# Mutating a nanobody against an anti-sigma factor antagonist

The surface this nanobody covers on its target, an anti-sigma factor antagonist from a Solirubrobacterales bacterium, consists of two helical stretches and nearby loops. It mixes exposed hydrophobic side chains with polar groups that can form hydrogen bonds.

Target sequence: MQSNFAVETHITGGVVRLALSGELDLVSTPALERAMDELTPEVELIIIDLRAVEFMDSTGLHGVLRAQQRAHDSSQRFALIRGGDQVQRLFELTGVAEGLTIVDSPGELVEAHGTSWRQAETET

Starting nanobody: QVQLQESGGGLVQAGGSLRLSCAASGTTFSIFLSGWYRQAPGKEREFVATIFSDGITNYADSVKGRFTISRDNAKNTVYLQMNSLKPEDTAVYYCAVFVVTGSRRRTLNPYWGQGTQVTVSS

Predicted complex (target, then binder):
């Protein structure tokens, strides 16, 4: 079994963006959970960036929902950056889209929170 | 392979209740996500409710507060309790399950039932 899944963590102030890439499914979901485990209580907004996710199935989606619940249990806000068509079709089929905050671009989240997390991506 | 059998549909007066059941059978599998969907004549199939194996539920706005999805893992059965039924709920109701089998790591497409008719008269 091959997995090309990765999580890249980008932190700017109280905002963390977890940039997911590759395939999110039963085998790879633990990597997302480990990334969530490493976040501190000071994080105010967790963003799951799905733009580079090539594939997601229902087990991967379940992992995203568990991450949302963990964030809410810790009084942290949670949002997604919209993935490709395959991912969005899964969200529609399973009925989960209405319970998630999904935006089309990082800029929409910056305006909502007044914090520019995009600057952390460009400082390298 | 997984086979689904829906039951519990029928004719009911507005304001009434029905309980749908969907029993899954077949060779070795674990149900990861189950759902109910419906299709009225001339319309596309629409999401009604889903439940994950850990109990996370999702509902269409049109049924929230009136419908409850639940499951019995020992029987591989998912239920839809439908209360306060309205004529707009008239449709064929389909069960779907997403399974994990053996060493497979992906739940790409659900298995679908054949559907059960629910008719709500005014």
């Amino acid at each position: 079994m091959q997995s090309n899944f990765a999580v890249e963590t980008h932190i700017t102030g109280g905002v963390v963006r977890l940039a997911l890439s590759g395939e999110l499914d039963l085998v790879s979901t633990p990597a997302l959970e480990r990334a969530m485990d490493e976040l501190t209580p000071e994080v105010e907004l967790i963003i799951i960036d799905l733009r580079a996710v090539e594939f997601m199935d229902s087990t991967g989606l379940h992992g995203v929902l568990r991450a949302q619940q963990r964030a809410h249990d810790s009084s942290q806000r949670f949002a997604l950056i919209r993935g490709g068509d395959q991912v969005q079709r899964l969200f529609e089929l399973t009925g989960v889209a209405e319970g998630l905050t999904i935006v089309d671009s990082p800029g929409e989240l910056v305006e909502a929170h007044g914090t520019s997390w995009r600057q952390a991506e460009t400082e390298t | 392979q997984v086979q689904l059998q829906e039951s519990g549909g029928g004719l009911v007066q507005a304001g009434g209740s029905l309980r749908l059941s969907c029993a899954a059978s077949g060779t070795t599998f674990s149900i990861f996500l189950s759902g109910w969907y419906r299709q009225a004549p001339g319309k596309e199939r629409e999401f009604v409710a889903t439940i994950f194996s850990d109990g996370i539920t999702n509902y269409a706005d049109s049924v929230k507060g009136r419908f409850t999805i639940s499951r019995d893992n020992a029987k591989n059965t998912v239920y839809l309790q439908m209360n306060s039924l309205k004529p707009e709920d008239t449709a064929v109701y389909y069960c779907a399950v997403f399974v994990v089998t053996g060493s497979r790591r992906r739940t790409l497409n659900p298995y679908w039932g054949q559907g059960t008719q629910v008719t709500v008269s005014s």

All structures and binding changes described here are predictions rather than measurements. Residues are numbered sequentially along each chain, not by an antibody scheme. Each variant is built on, and compared with, the best nanobody so far, called the template.

## F52M/D54S

In the binder's CDR2, F52 rests against target L61, H62 and L65, while D54 hydrogen-bonds to that histidine. With methionine and serine in their places, predicted binding is weaker, and the template stays.

Neither new residue keeps a steady contact. The binder shifts, and its I56 and N58 leave target L65 and V96. The original pair probably helps seat CDR2, though their roles cannot be separated here.

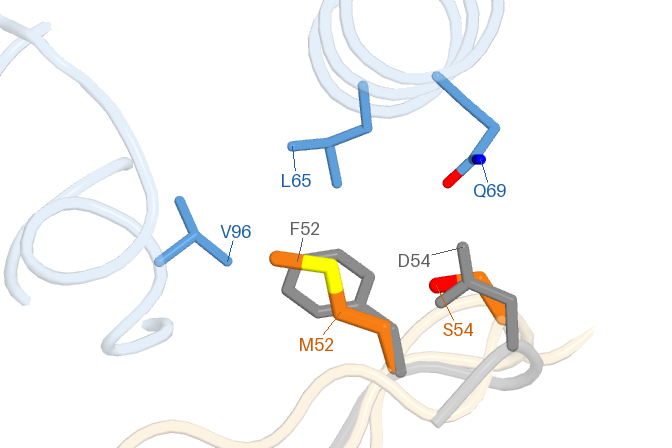
F52M/D54S near target L65, Q69 and V96, with the old binder overlaid on the new pose, old side chains gray, new ones orange and target residues blue. Here and below, any dashes link polar atoms that lie close in one sampled model; the discussion ignores those that don't recur across predictions.

## L33W/F98L/R105K

Binder L33 touches target T94, F98 lies against target S58 and L93, and R105 meets target V27. Changing them together brings a large predicted loss, so none is carried forward.

The variant cannot be placed reliably on the target. Tryptophan may crowd T94, or the loss of the ring at 98 may matter, but there are no contacts to check.

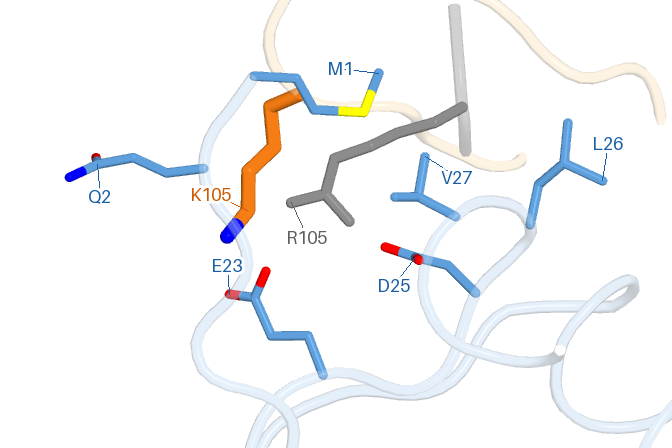
R105K, overlaid on the template's pose, near target E23, D25 and V27.

## T50H/I56W/R106Y

This variant puts rings at three binder positions. T50 hydrogen-bonds to the backbone of target T94, I56 touches target L65, and R106 forms salt bridges with target E23 and D25 while leaning on F55. The modelled interaction gets much weaker, and the template is kept.

No dependable binding geometry emerges. The rings may simply not fit, although no single mutation can be blamed.

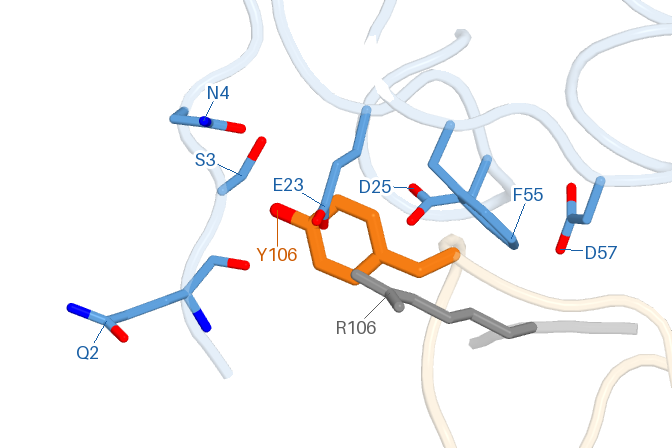
R106Y, overlaid on the template's pose, beside target E23, D25 and F55.

## R106L

Leucine alone now replaces the CDR3 arginine that pairs with target E23 and D25. Predicted binding is far weaker, and the mutation is dropped.

The binder's placement becomes uncertain. Leucine cannot form salt bridges, and it plausibly offers nothing in exchange to hold this loop in a useful shape.

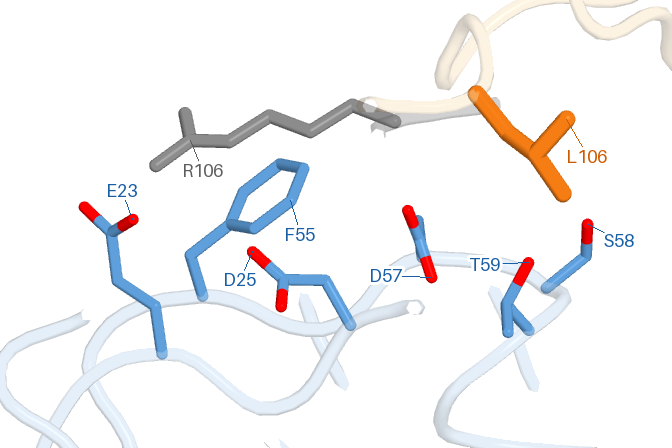
R106L with target E23, D25, F55 and D57.

## F98L

Binder F98, in CDR3, spans target S58 and L93. Reducing it to leucine gives a predicted loss, so phenylalanine stays.

Leucine keeps L93 but no longer reaches S58, and binder L108 trades target F55 for L90. The smaller side chain seems too short to bridge the two helical stretches.

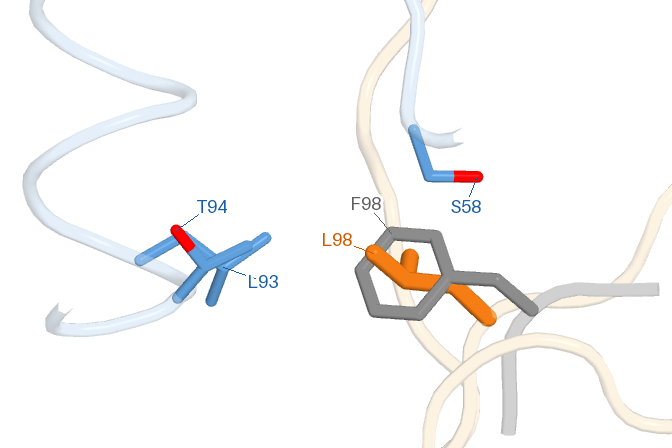
F98L with target S58, L93 and T94.

## F32N/Y59H/R106P

Binder F32, in CDR1, covers target S58, T59 and H62. Y59 only grazes target E98, and R106 engages target E23, D25 and F55. Predicted binding is stronger, and all three mutations enter the template.

N32 hydrogen-bonds to target S58 and H62 while still touching T59, so a small amide appears to suit this polar patch. H59 remains peripheral. P106 lies against target D57 and T59 and may stiffen CDR3. In this design binder R105 takes over the salt bridges to E23 and D25, which could explain why proline is tolerated where leucine is not. The gain cannot be assigned to any one mutation.

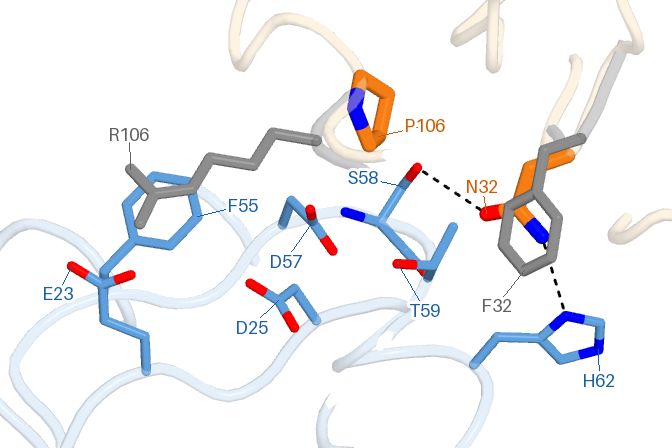
F32N and R106P with target E23, D25, D57, S58, T59 and H62.

## T50Q/L108K

Binder T50 hydrogen-bonds to the target backbone at T94, and L108 now touches target F55 and Q86. Glutamine and lysine here cause a large predicted loss and are discarded.

Q50 still touches T94 but lacks the hydrogen bond, K108 finds no stable partner, and binder N58 leaves target G95 and V96. Glutamine is probably too long to reproduce threonine's geometry, while charged lysine may suit the partly hydrophobic patch poorly.

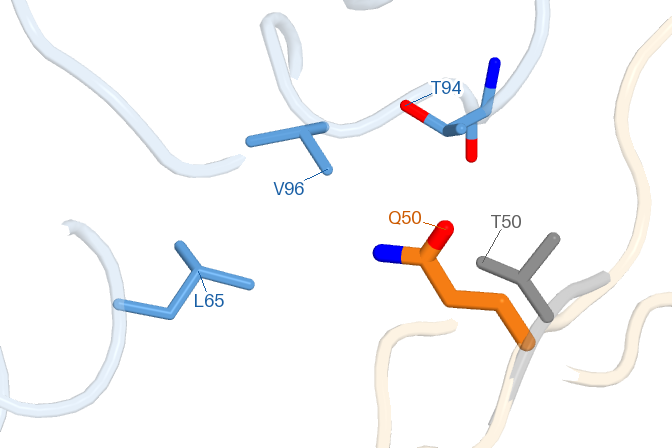
T50Q with target L65, T94 and V96.

## F52H/F98T

Both mutations make a binder phenylalanine smaller and more polar. F52 contacts target L61, H62, L65 and V96, and F98 contacts target S58, L93 and T94. The modelled interaction weakens sharply, leaving the template unchanged.

No trustworthy complex is predicted. A likely cause is the removal of hydrophobic cover from both helical stretches at once.

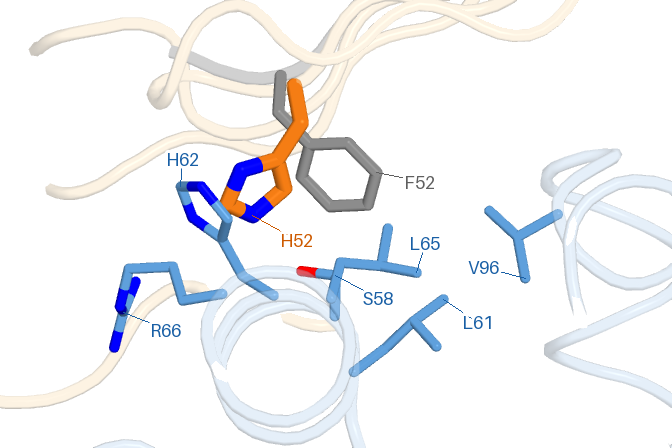
F52H, overlaid on the template's pose, near target L61, H62, L65 and V96.

## F52A/D54R/P106N

Binder F52 sits on the target helix around H62, D54 hydrogen-bonds to that histidine, and P106 meets target D57 and T59. With all three replaced, predicted binding is much weaker, and the variant is set aside.

Its position is too uncertain to read contacts from. On chemical grounds, alanine could leave a cavity, arginine reverses the charge beside H62, and asparagine may loosen CDR3.

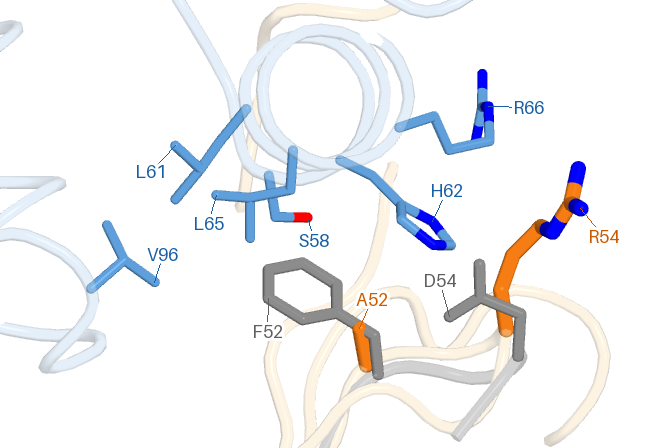
F52A and D54R, overlaid on the template's pose, near target L61, H62, L65 and R66.

## L33R/F52L/L108F

In the template, L33 touches target T94, F52 covers the patch around target L61 and L65, and L108 meets target F55 and Q86. The result is a large predicted loss, and the template stands.

The binder finds no convincing placement. Burying arginine's charge near T94 could be costly, as could removing the ring at 52, but the effects are entangled.

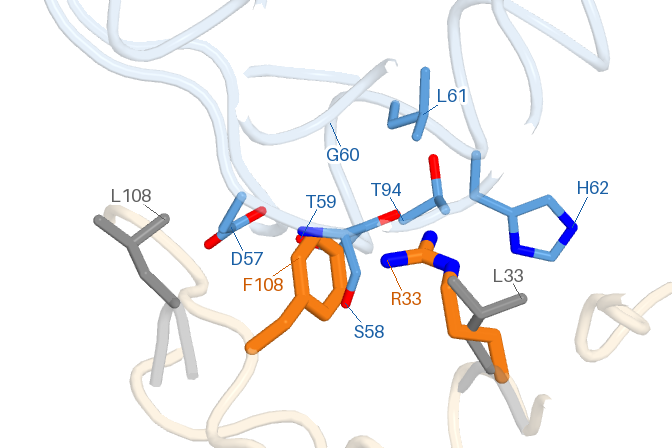
L108F and L33R, overlaid on the template's pose, with target D57, S58, L61 and T94.

## F52S

Serine alone replaces the binder ring that touches target L61, H62, L65 and V96. Predicted binding becomes far weaker, so F52 is retained.

S52 reaches only H62. The binder shifts, and its framework residue Y37 lets go of target L93 and hydrogen-bonds to the T94 backbone instead. This suggests that F52 both covers hydrophobic surface and keeps other parts of the interface aligned.

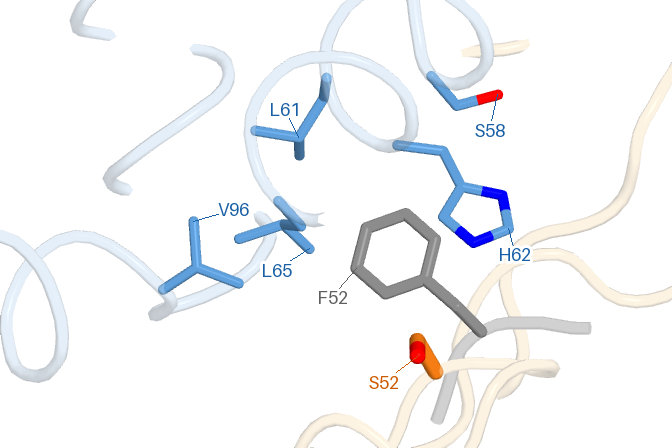
F52S with target L61, H62, L65 and V96.

## N32P/D54L/R105K

Binder N32 hydrogen-bonds to target S58 and H62, D54 also bonds to H62, and R105 pairs with target E23 and D25. The modelled interaction gets much weaker, and these mutations are not kept.

No reliable arrangement is found. Neither proline nor leucine has a hydrogen-bonding side chain, so leaving target H62 without partners is one plausible cause.

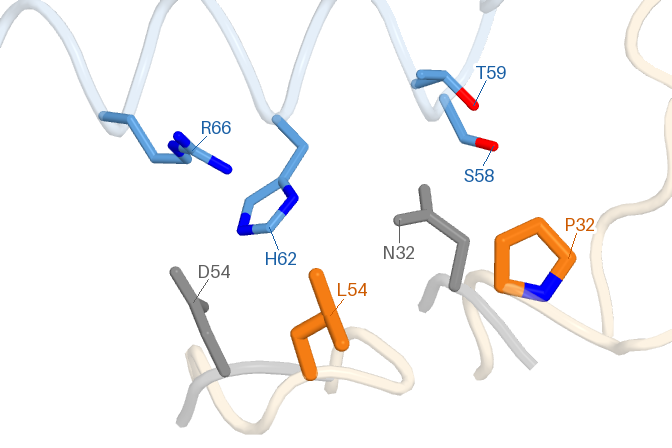
N32P and D54L with target S58, T59, H62 and R66.

## F98L/V100L

Within CDR3, F98 contacts target S58, L93 and T94, whereas V100 only brushes target L26 and T59. Leucine at both positions produces a large predicted loss, and the template is unchanged.

L98 holds only S58, L100 stays marginal, and binder N32 loses its packing against target S58 and T59. Leucine again appears unable to span the site at 98, although V100L may add to the damage.

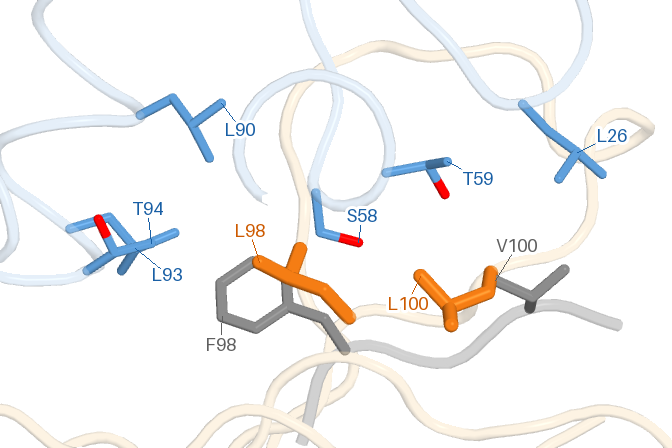
F98L/V100L with target L26, S58, T59, L93 and T94.

## F98W

Tryptophan replaces the binder phenylalanine lying across target S58, L93 and T94. This brings a predicted gain, and W98 joins the template.

It touches the same target residues, while binder P110 loses contact with L93, so the contacts alone do not explain the gain. The broader indole ring may fill the space more completely.

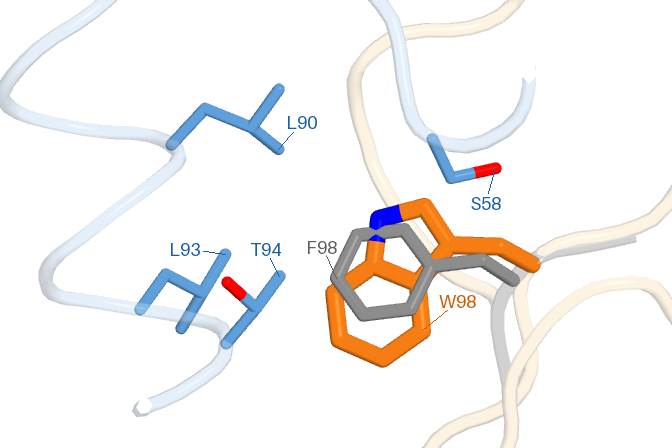
F98W with target S58, L90, L93 and T94.

## G102M/L108Y

Binder G102 has no lasting contact with the target, and L108 now rests on target Q86 and L90. The modelled interaction gets stronger, and both mutations are carried forward.

Y108 keeps those partners, adds target F55 and hydrogen-bonds to the Q86 backbone, while binder P106 leaves target D57. M102 makes no steady contact. Tyrosine's ring and hydroxyl make it the likelier contributor, but neither mutation is tested alone.

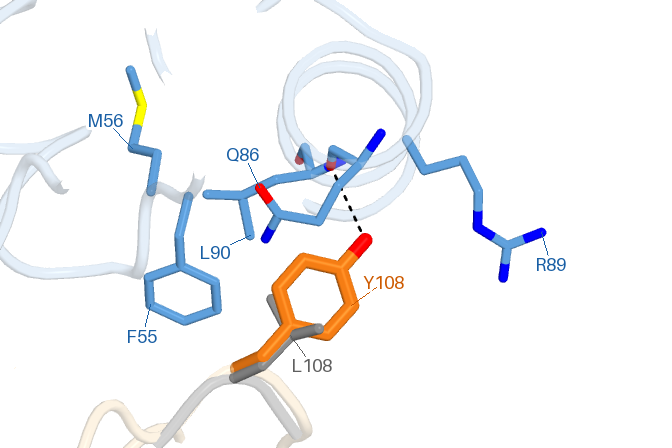
L108Y with target F55, Q86, R89 and L90.

## W98F

Binder W98, which covers target S58, L93 and T94, returns to phenylalanine in the new background. Predicted binding is weaker, so tryptophan remains.

The contact partners are again the same. Agreement between the forward and reverse mutations supports the idea that the larger ring fits more snugly.

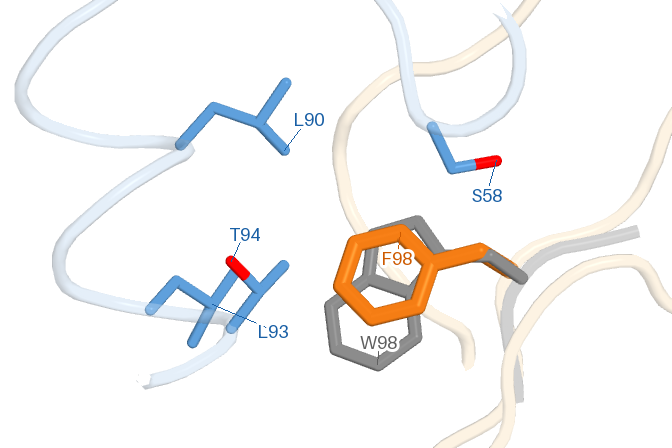
W98F with target S58, L90, L93 and T94.

## F52L

Leucine replaces binder F52 against target L61, H62 and L65. The predicted loss is large, and the template keeps phenylalanine.

The complex can no longer be modelled with confidence. Since leucine is also nonpolar, hydrophobicity alone seems insufficient, and the ring's size and flat shape probably matter.

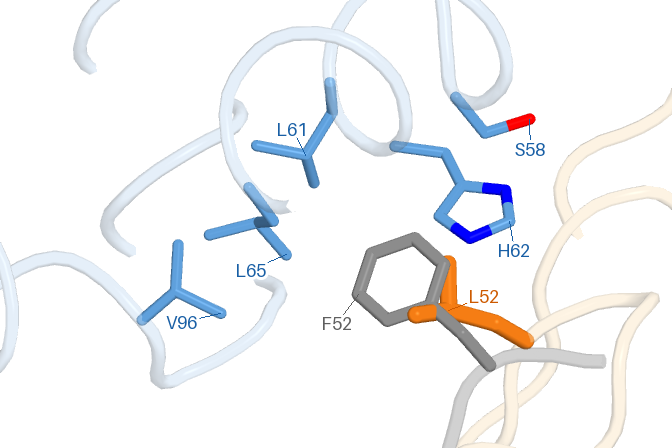
F52L with target L61, H62, L65 and V96.

## The final design: F32N/Y59H/F98W/G102M/R106P/L108Y

The best design overall is the template formed by adding G102M/L108Y. Its predicted binding is far stronger than that of the starting nanobody, and its interface is modelled with confidence.

Final sequence: QVQLQESGGGLVQAGGSLRLSCAASGTTFSINLSGWYRQAPGKEREFVATIFSDGITNHADSVKGRFTISRDNAKNTVYLQMNSLKPEDTAVYYCAVWVVTMSRRPTYNPYWGQGTQVTVSS

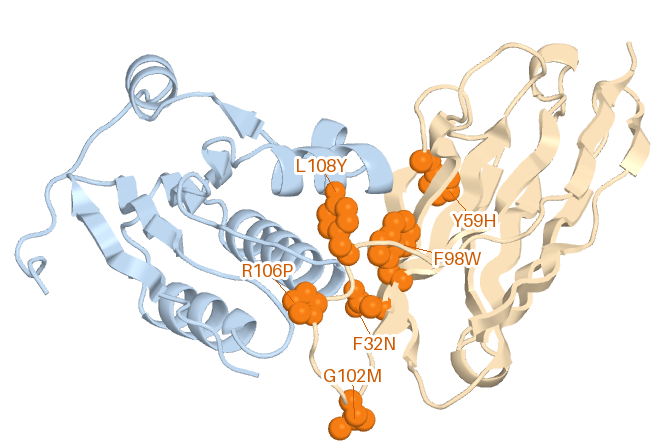
The whole final complex, with the target pale blue, the binder pale orange and side chains that differ from the start as orange spheres.

## What this target wants from a binder

The predictions favor aromatic anchors on the target's helices. Binder position 52 prefers phenylalanine against target L61, H62 and L65. At position 98, over target S58, L93 and T94, tryptophan is favored over phenylalanine, and phenylalanine over leucine. Single mutations support both conclusions.

Around these anchors, the favored designs place short polar side chains: N32 and D54 at target H62, and T50 at the target T94 backbone. They also carry P106 and a tyrosine at 108 that reaches target F55, Q86 and L90. These preferences come from combined mutations and are less certain. Framework Y37, F47 and W112 cover target L93 to G95, but are never varied.

The predictions argue against shrinking either anchor or placing leucine at 106. More tentatively, they disfavor bulky replacements at 33 and 50, lysine at 108, and removing the hydrogen-bond partners of target H62.